The binder covers a mostly helical surface of a tetratricopeptide repeat-containing protein from Candidatus Chrysopegis kryptomonas, where hydrophobic side chains lie among polar and acidic ones. The binder is a nanobody (VHH) of 112 residues, and the target sequence may be a single domain of the full protein. All structures and binding effects described here are predicted by computation, and none comes from a laboratory measurement.

Target sequence: MPKEAVKIFEKIYETYPNTKEGMNSLFMLGFIHANELNDYKKAKIYYQKFIEKYPNSELATSAKFELENLGKEPEKIIQR

Starting nanobody: EVQLVESGGGLVQAGGSLRLSCVASGITLKDHILAWYRQPPGNERDWVATIFRTFTFYADSVKGRFTVSRDNAKNTLYLQMNSLEPEDTATYYCWDIKHGIWGQGTLVTVSS

Backbone model:
């Protein structure tokens, strides 16, 4: 199921890279690999590509945060 | 128990509009990646739209006509379908990537 979502976002990004939807798709590729597939190697690649390609977007800060926190347990987020 | 229940389908004339709802129970939809898919009669399930936080994504065939949205307070996913065409005839399903679950579907029939 997550792999089907990856294919959708890859197609959107490859087809429309200079649109908001294309930009968001690349961010989603990093997010899905990190959080749904636990593939931190690929997640790192996607987030680094995002920062390189969209350095001035409002999502660049979010991509950098996600990159810095790859593989960390969400315990601090959910220990409420 | 986790459940997704679609509703709002029906028979509509070409050019018309429908709003589909997907109510979740047993999970909180906030921060989930949620999607609408549709299965035309005799065909495979096709992706329609996805929403995550404020991000929305649409299949080319529905861009400009369909709008996906979410009401976190009601734990409900919506699909507003405008300018409906006969090719939009399908059973529509909501889907949650995290749990890998589908609803029962709601049938939309668009007559010419």
């Amino acid at each position: 199921m997550p792999k089907e979502a990856v294919k959708i976002f890859e197609k959107i990004y490859e087809t429309y890279p200079n649109t908001k939807e294309g930009m968001n798709s690349l961010f989603m590729l990093g997010f899905i690999h990190a959080n749904e597939l636990n593939d931190y190697k690929k997640a790192k690649i996607y987030y680094q590509k995002f920062i390189e390609k969209y350095p001035n977007s409002e999502l660049a800060t979010s991509a950098k945060f996600e990159l810095e926190n790859l593989g960390k347990e969400p315990e601090k987020i959910i220990q409420r | 128990e986790v459940q997704l229940v679609e509703s709002g389908g029906g028979l509509v004339q070409a050019g018309g509009s429908l709003r589909l709802s997907c109510v979740a129970s047993g999970i909180t939809l906030k921060d989930h990646i949620l999607a609408w898919y549709r299965q035309p009669p005799g065909n495979e399930r096709d992706w329609v739209a996805t929403i995550f936080r404020t991000f929305t994504f649409y299949a080319d065939s529905v861009k400009g006509r369909f709008t996906v949205s979410r009401d976190n307070a009601k734990n409900t996913l919506y699909l507003q379908m405008n300018s409906l065409e006969p090719e939009d005839t399908a059973t529509y399903y909501c889907w949650d990537i995290k749990h890998g679950i589908w609803g029962q579907g709601t049938l939309v029939t668009v007559s010419s």

Numbering runs sequentially along each chain and follows no antibody scheme. In the starting model, the nanobody's CDR2 residues F52, F55 and F57 and its CDR1 residue I33 gather around the target's M28, while framework W47 rests on the target's I8 and I12. Framework D60 and K63 make polar contacts with the target's Y16 and E21, respectively, and CDR3 reaches the target's N-terminus and E36. Each mutant is compared with the parent sequence, meaning the best design up to that point.

The first mutant changes F to Y at position 52, and its predicted binding to the target is worse. In the parent sequence, this CDR2 ring lies against the target's M28 and F31. Tyrosine keeps the ring but adds a hydroxyl, which may be costly to bury beside these nonpolar side chains. The mutant cannot be placed reliably on the target, so that explanation is an inference from the parent's contacts. F52 stays.

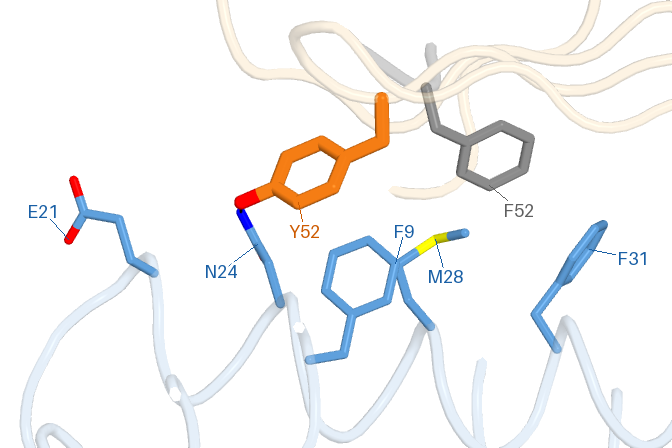
F to Y at position 52 near target residues M28 and F31, with the old side chain in gray, the new one in orange and the target's residues in blue. Dashes in these pictures mark polar contacts in a single prediction; some don't hold up in repeat predictions, and the text doesn't count them.

The next mutant combines I to L at position 33 with F to K at position 57. Its predicted binding trails far behind that of the parent sequence, and its placement is uncertain. In the parent, I33 in CDR1 contacts the target's M28, F31 and I32, while F57 in CDR2 sits among the target's F9, I12, E21, N24, S25 and M28. Putting a charged lysine into that partly hydrophobic site seems the harsher change, but leucine also branches differently from isoleucine, and the two effects cannot be separated. Neither substitution is kept.

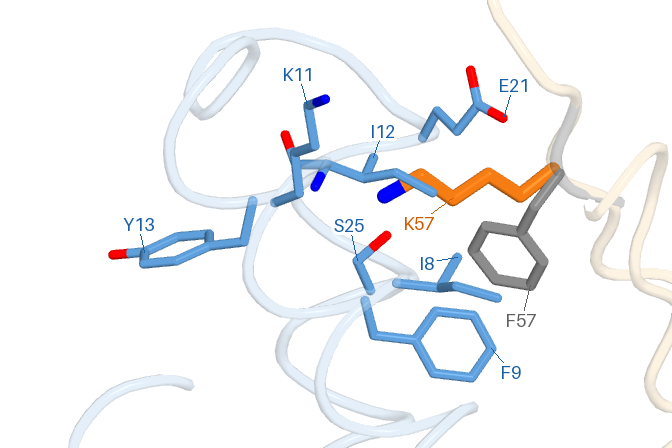
F to K at position 57, laid onto the parent's pose, with target residues including F9, I12, E21 and S25.

The computed effect of I to D at position 97 is strongly positive. In CDR3, the isoleucine touches the target's P2 and E36. The aspartate gives up P2 and stays against E36, bringing two negative charges close together. That would ordinarily be unfavorable, so the contacts do not explain the gain. One possibility is that a short polar side chain suits the local shape of the loop better than a hydrophobic one. This mutant becomes the parent sequence.

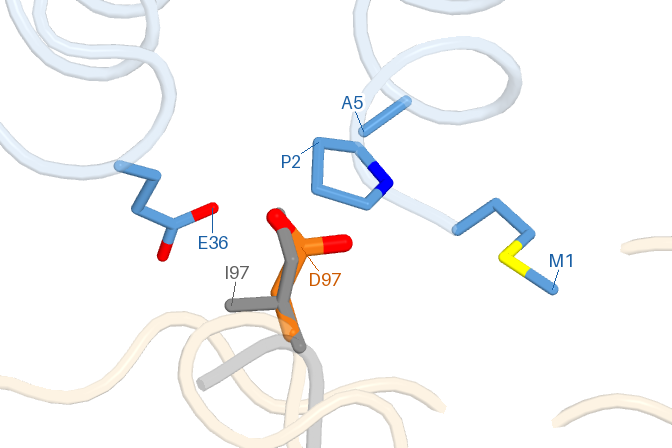
I to D at position 97, with target residues M1, P2, A5 and E36.

With F to Y at position 55, the nanobody is expected to bind the target far less avidly. F55 in CDR2 lies against the target's N24, F27, M28 and L59, a largely nonpolar group. The tyrosine mutant has no dependable modelled position on the target. Its hydroxyl both lengthens the side chain and needs a hydrogen-bonding partner, and this site may accommodate neither demand. The substitution is dropped.

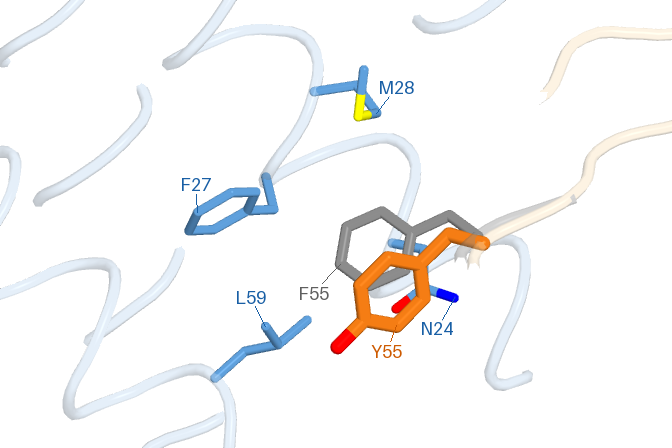
F to Y at position 55, superimposed on the parent's pose, with target residues N24, F27, M28 and L59.

Under Y to E at position 58, the predicted affinity moves sharply downward. Y58 in CDR2 has a backbone hydrogen bond with the target's E21. In the mutant that bond is gone, the new carboxylate lies near the like charge of E21, and the nanobody's neighboring F57 also loses touch with E21. Repulsion is a plausible cause, and the result suggests that a side chain can matter even where the original contact runs through the backbone. Y58 is retained.

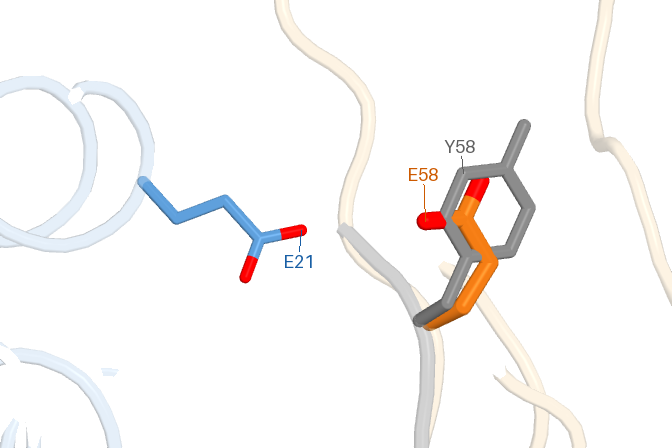
Y to E at position 58, with target residue E21.

When D changes to G at position 97, predicted binding is much worse. The parent's aspartate rests against the target's E36, whereas the glycine mutant finds no well-defined binding arrangement. Glycine removes the like-charge pairing, but it also removes the side chain and gives the backbone more freedom. A looser CDR3 or the lost contact could outweigh any electrostatic relief. D97 stays.

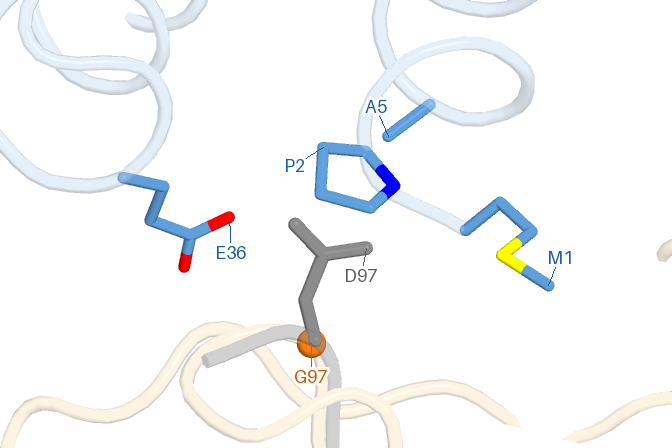
D to G at position 97, laid onto the parent's pose, with target residues M1, P2, A5 and E36.

Computed binding by the mutant with D to L at position 97 falls short of the parent's. Leucine touches the target's P2 and E36, just as the original isoleucine does, and the nanobody's D60 gains a packing contact with the target's Y16. The added contacts and the removal of a like charge bring no net benefit. Taken with the isoleucine result, this suggests that aliphatic bulk suits the position less well than aspartate, which is kept.

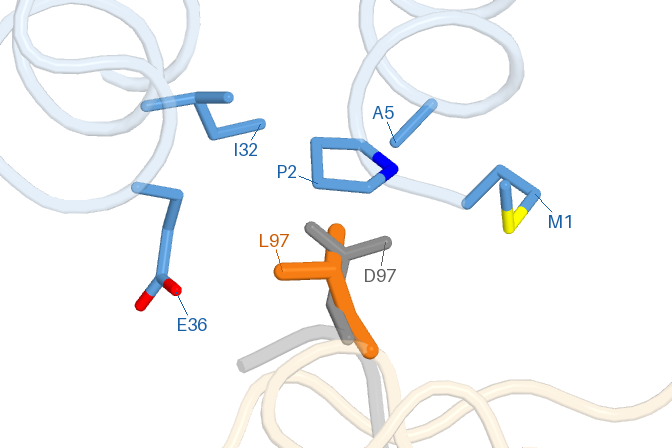
D to L at position 97, with target residues including P2, I32 and E36.

The predicted effect of F to M at position 55 is positive. Methionine keeps the phenylalanine's contacts with the target's N24, F27 and M28 and lets go of L59. Its slender, flexible side chain may settle against these residues more easily than a rigid ring, while remaining nonpolar. That reading also fits the poor showing of the larger, more polar tyrosine. M55 is carried into the parent sequence.

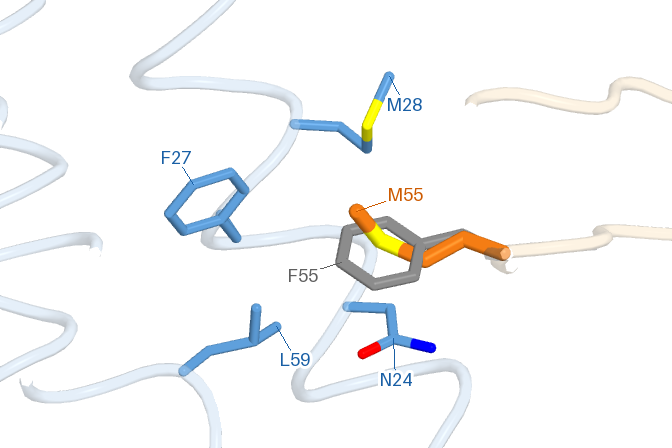
F to M at position 55, with target residues N24, F27, M28 and L59.

With F to L at position 52 and D to Y at position 97 together, the nanobody may well bind much less avidly, according to the prediction. Leucine replaces the ring that meets the target's M28 and F31, and tyrosine puts a large aromatic group where the short aspartate meets the target's E36. The model cannot settle on a placement for this mutant. Either change could be responsible, since other substitutions at each position also do poorly, and both are discarded.

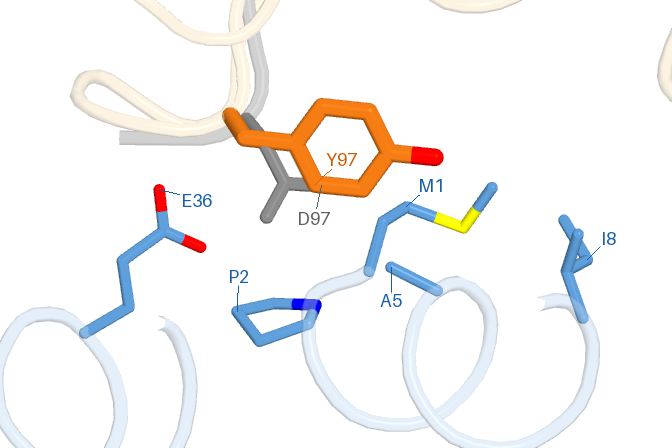
D to Y at position 97, superimposed on the parent's pose, with target residues including P2, A5 and E36.

Under T to D at position 50 combined with F to Y at position 52, the modelled affinity drops steeply. T50 in CDR2 only grazes the target's F9, and F52 lies on the target's M28 and F31. The mutant's position on the target is again uncertain. Tyrosine at 52 is already unfavorable alone in an earlier background, and a carboxylate beside the target's F9 could add a desolvation cost, although the aspartate is not tested separately. The parent sequence is unchanged.

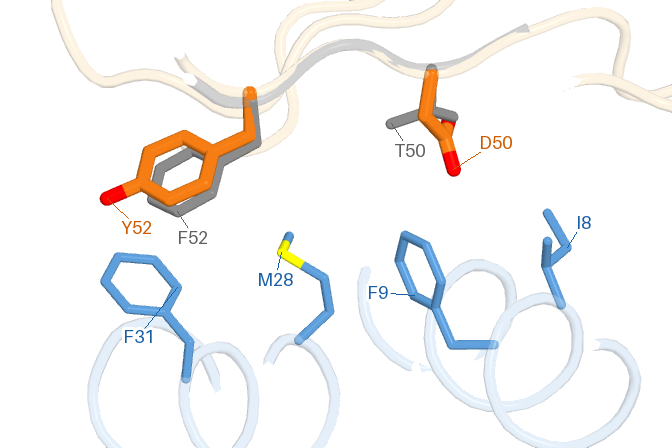
F to Y at position 52 and T to D at position 50, laid onto the parent's pose, with target residues I8, F9, M28 and F31.

With L to I at position 29 and W to M at position 95, predicted binding is better. Position 29, in CDR1, has no persistent contact with the target as either residue. In CDR3, W95 touches the target's M1, and the methionine gives up that contact. Meanwhile, the nanobody's K98 comes to rest against the target's E36 and forms a backbone hydrogen bond with it. The gain may therefore be indirect, arising from a small rearrangement of CDR3, and it cannot be assigned to either substitution alone. Both enter the parent sequence.

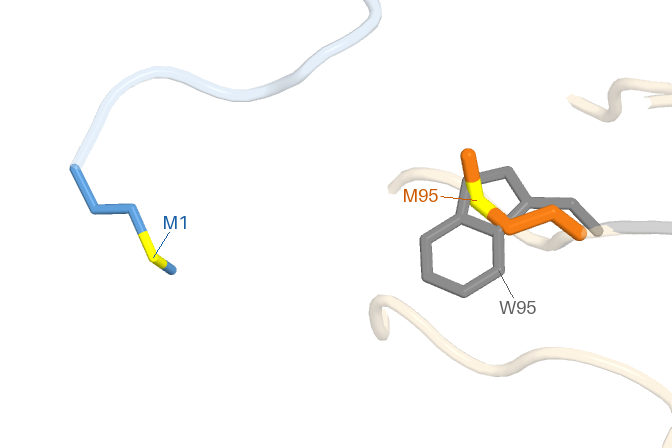
W to M at position 95, with target residue M1.

The mutant with F to R at position 57 and D to S at position 97 is predicted to bind far more weakly than the parent sequence. F57 at this stage contacts the target's F9, I12, N24, S25 and M28, and D97 remains beside the target's E36. No trustworthy placement emerges for the mutant. Arginine, like lysine earlier, brings a charge into the site held by the ring, but the loss of the aspartate could also account for the result. Neither change is adopted.

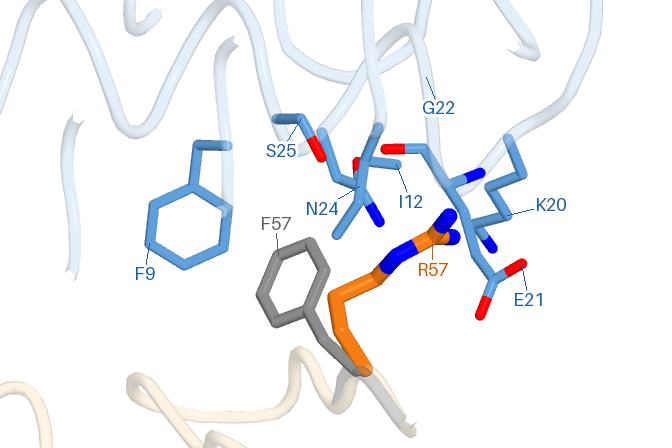
F to R at position 57, superimposed on the parent's pose, with target residues including F9, I12, E21, N24 and S25.

The computed effect of F to I at position 57 is strongly negative. Isoleucine still reaches the target's F9, N24, S25 and M28 and picks up E21, but it loses I12. Elsewhere, the nanobody's M55 gains contact with the target's L59. Because this substitution is made alone and remains nonpolar, it suggests that hydrophobicity is not enough here. The site probably needs the broad, flat face of an aromatic ring, and F57 stays.

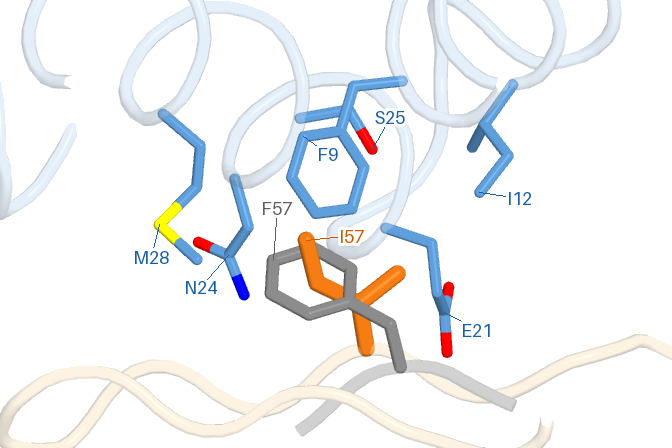
F to I at position 57, with target residues F9, I12, E21, N24, S25 and M28.

With D to R at position 31 and F to W at position 57, the nanobody is expected to bind about as avidly as before. Position 31, in CDR1, makes no lasting target contact with either charge. Tryptophan keeps the packing against the target's F9, I12, N24 and M28, adds E21, and hydrogen-bonds to the target's S25 and the backbone of E21. In exchange, the nanobody's T50 leaves the target's F9, M55 leaves the target's F27, and K63 loses its salt bridge to the target's E21. Gains and losses appear to cancel, and the parent sequence stands.

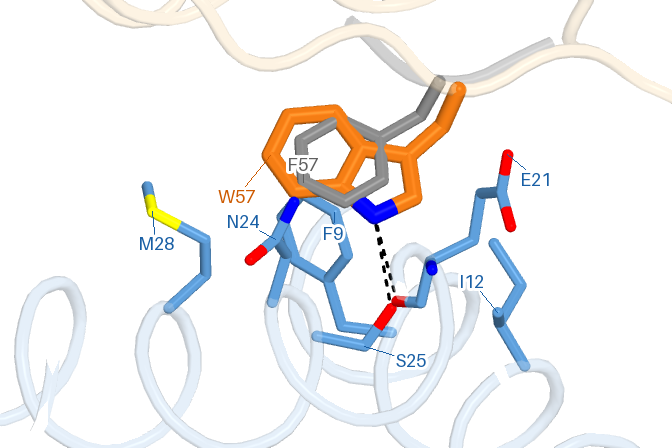
F to W at position 57 in the mutant that also carries R31, with target residues F9, I12, E21, N24, S25 and M28.

Under F to W at position 57 alone, the predicted affinity hardly moves. The tryptophan makes the same contacts and hydrogen bonds, and the nanobody's T50 and M55 again lose the target's F9 and F27. This time the K63 salt bridge survives, but the backbone hydrogen bond between the nanobody's K98 and the target's E36 does not. The larger ring seems to fit at some expense to other contacts. The matching outcome also implies that the charge reversal at position 31 contributes little. F57 is retained.

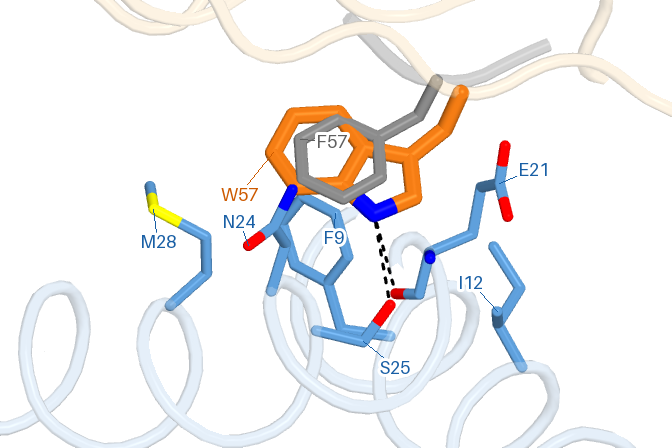
F to W at position 57 alone, with target residues F9, I12, E21, N24, S25 and M28.

With T to D at position 54 alongside F to W at position 57, predicted binding is essentially unaffected. Neither threonine nor aspartate at this CDR2 position holds a contact with the target, and the tryptophan sits as before. The nanobody's M55 gains the target's L59, while T50 loses the target's F9, K63 its salt bridge and K98 its backbone hydrogen bond. Since tryptophan alone is also neutral, the aspartate appears to be tolerated without helping. Neither substitution is carried forward.

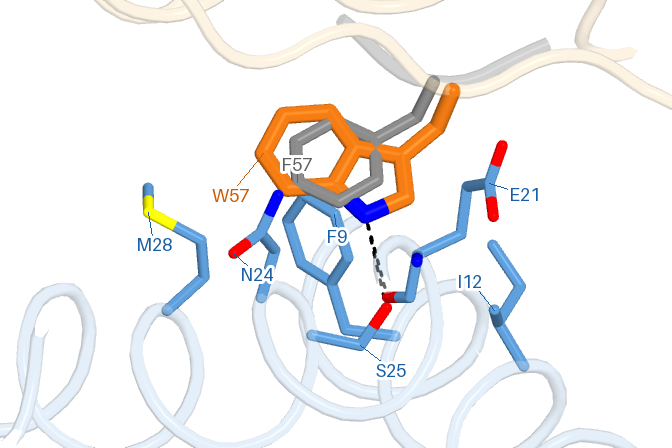
F to W at position 57 in the mutant that also carries D54, with target residues F9, I12, E21, N24, S25 and M28.

The best design overall carries L to I at position 29, F to M at position 55, W to M at position 95 and I to D at position 97. It is predicted to bind far better than the starting nanobody, and its interface is modelled with confidence.

Final nanobody: EVQLVESGGGLVQAGGSLRLSCVASGITIKDHILAWYRQPPGNERDWVATIFRTMTFYADSVKGRFTVSRDNAKNTLYLQMNSLEPEDTATYYCMDDKHGIWGQGTLVTVSS

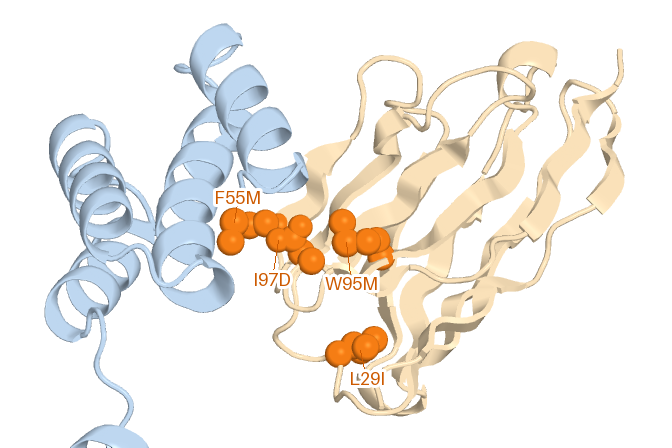
The whole final complex, with the target in pale blue, the nanobody in pale orange and the side chains that differ from the start as orange spheres.

The predictions favor a binder that covers the target's F9, I12, F27, M28 and F31 with well-fitted nonpolar side chains, chiefly from CDR2. Position 57 does best with an aromatic ring, either phenylalanine or tryptophan. Position 52 favors phenylalanine over tyrosine, and position 55 favors flexible methionine over either of those rings. The nanobody's I33 and W47 extend this hydrophobic contact, and its D60 and K63 supply polar links to the target's Y16 and E21, though none of these is varied alone. Beside the target's E36, the predictions favor aspartate at position 97 despite the like charge, and the pairing of I29 with M95, which comes with contact between the nanobody's K98 and E36.

The predictions disfavor tyrosine at 52 or 55, isoleucine at 57, glutamate at 58 near the target's E21, and glycine or a bulky aliphatic residue at 97. Positive charge at 57 and an acid at 50 also look unpromising, although they appear only alongside other substitutions.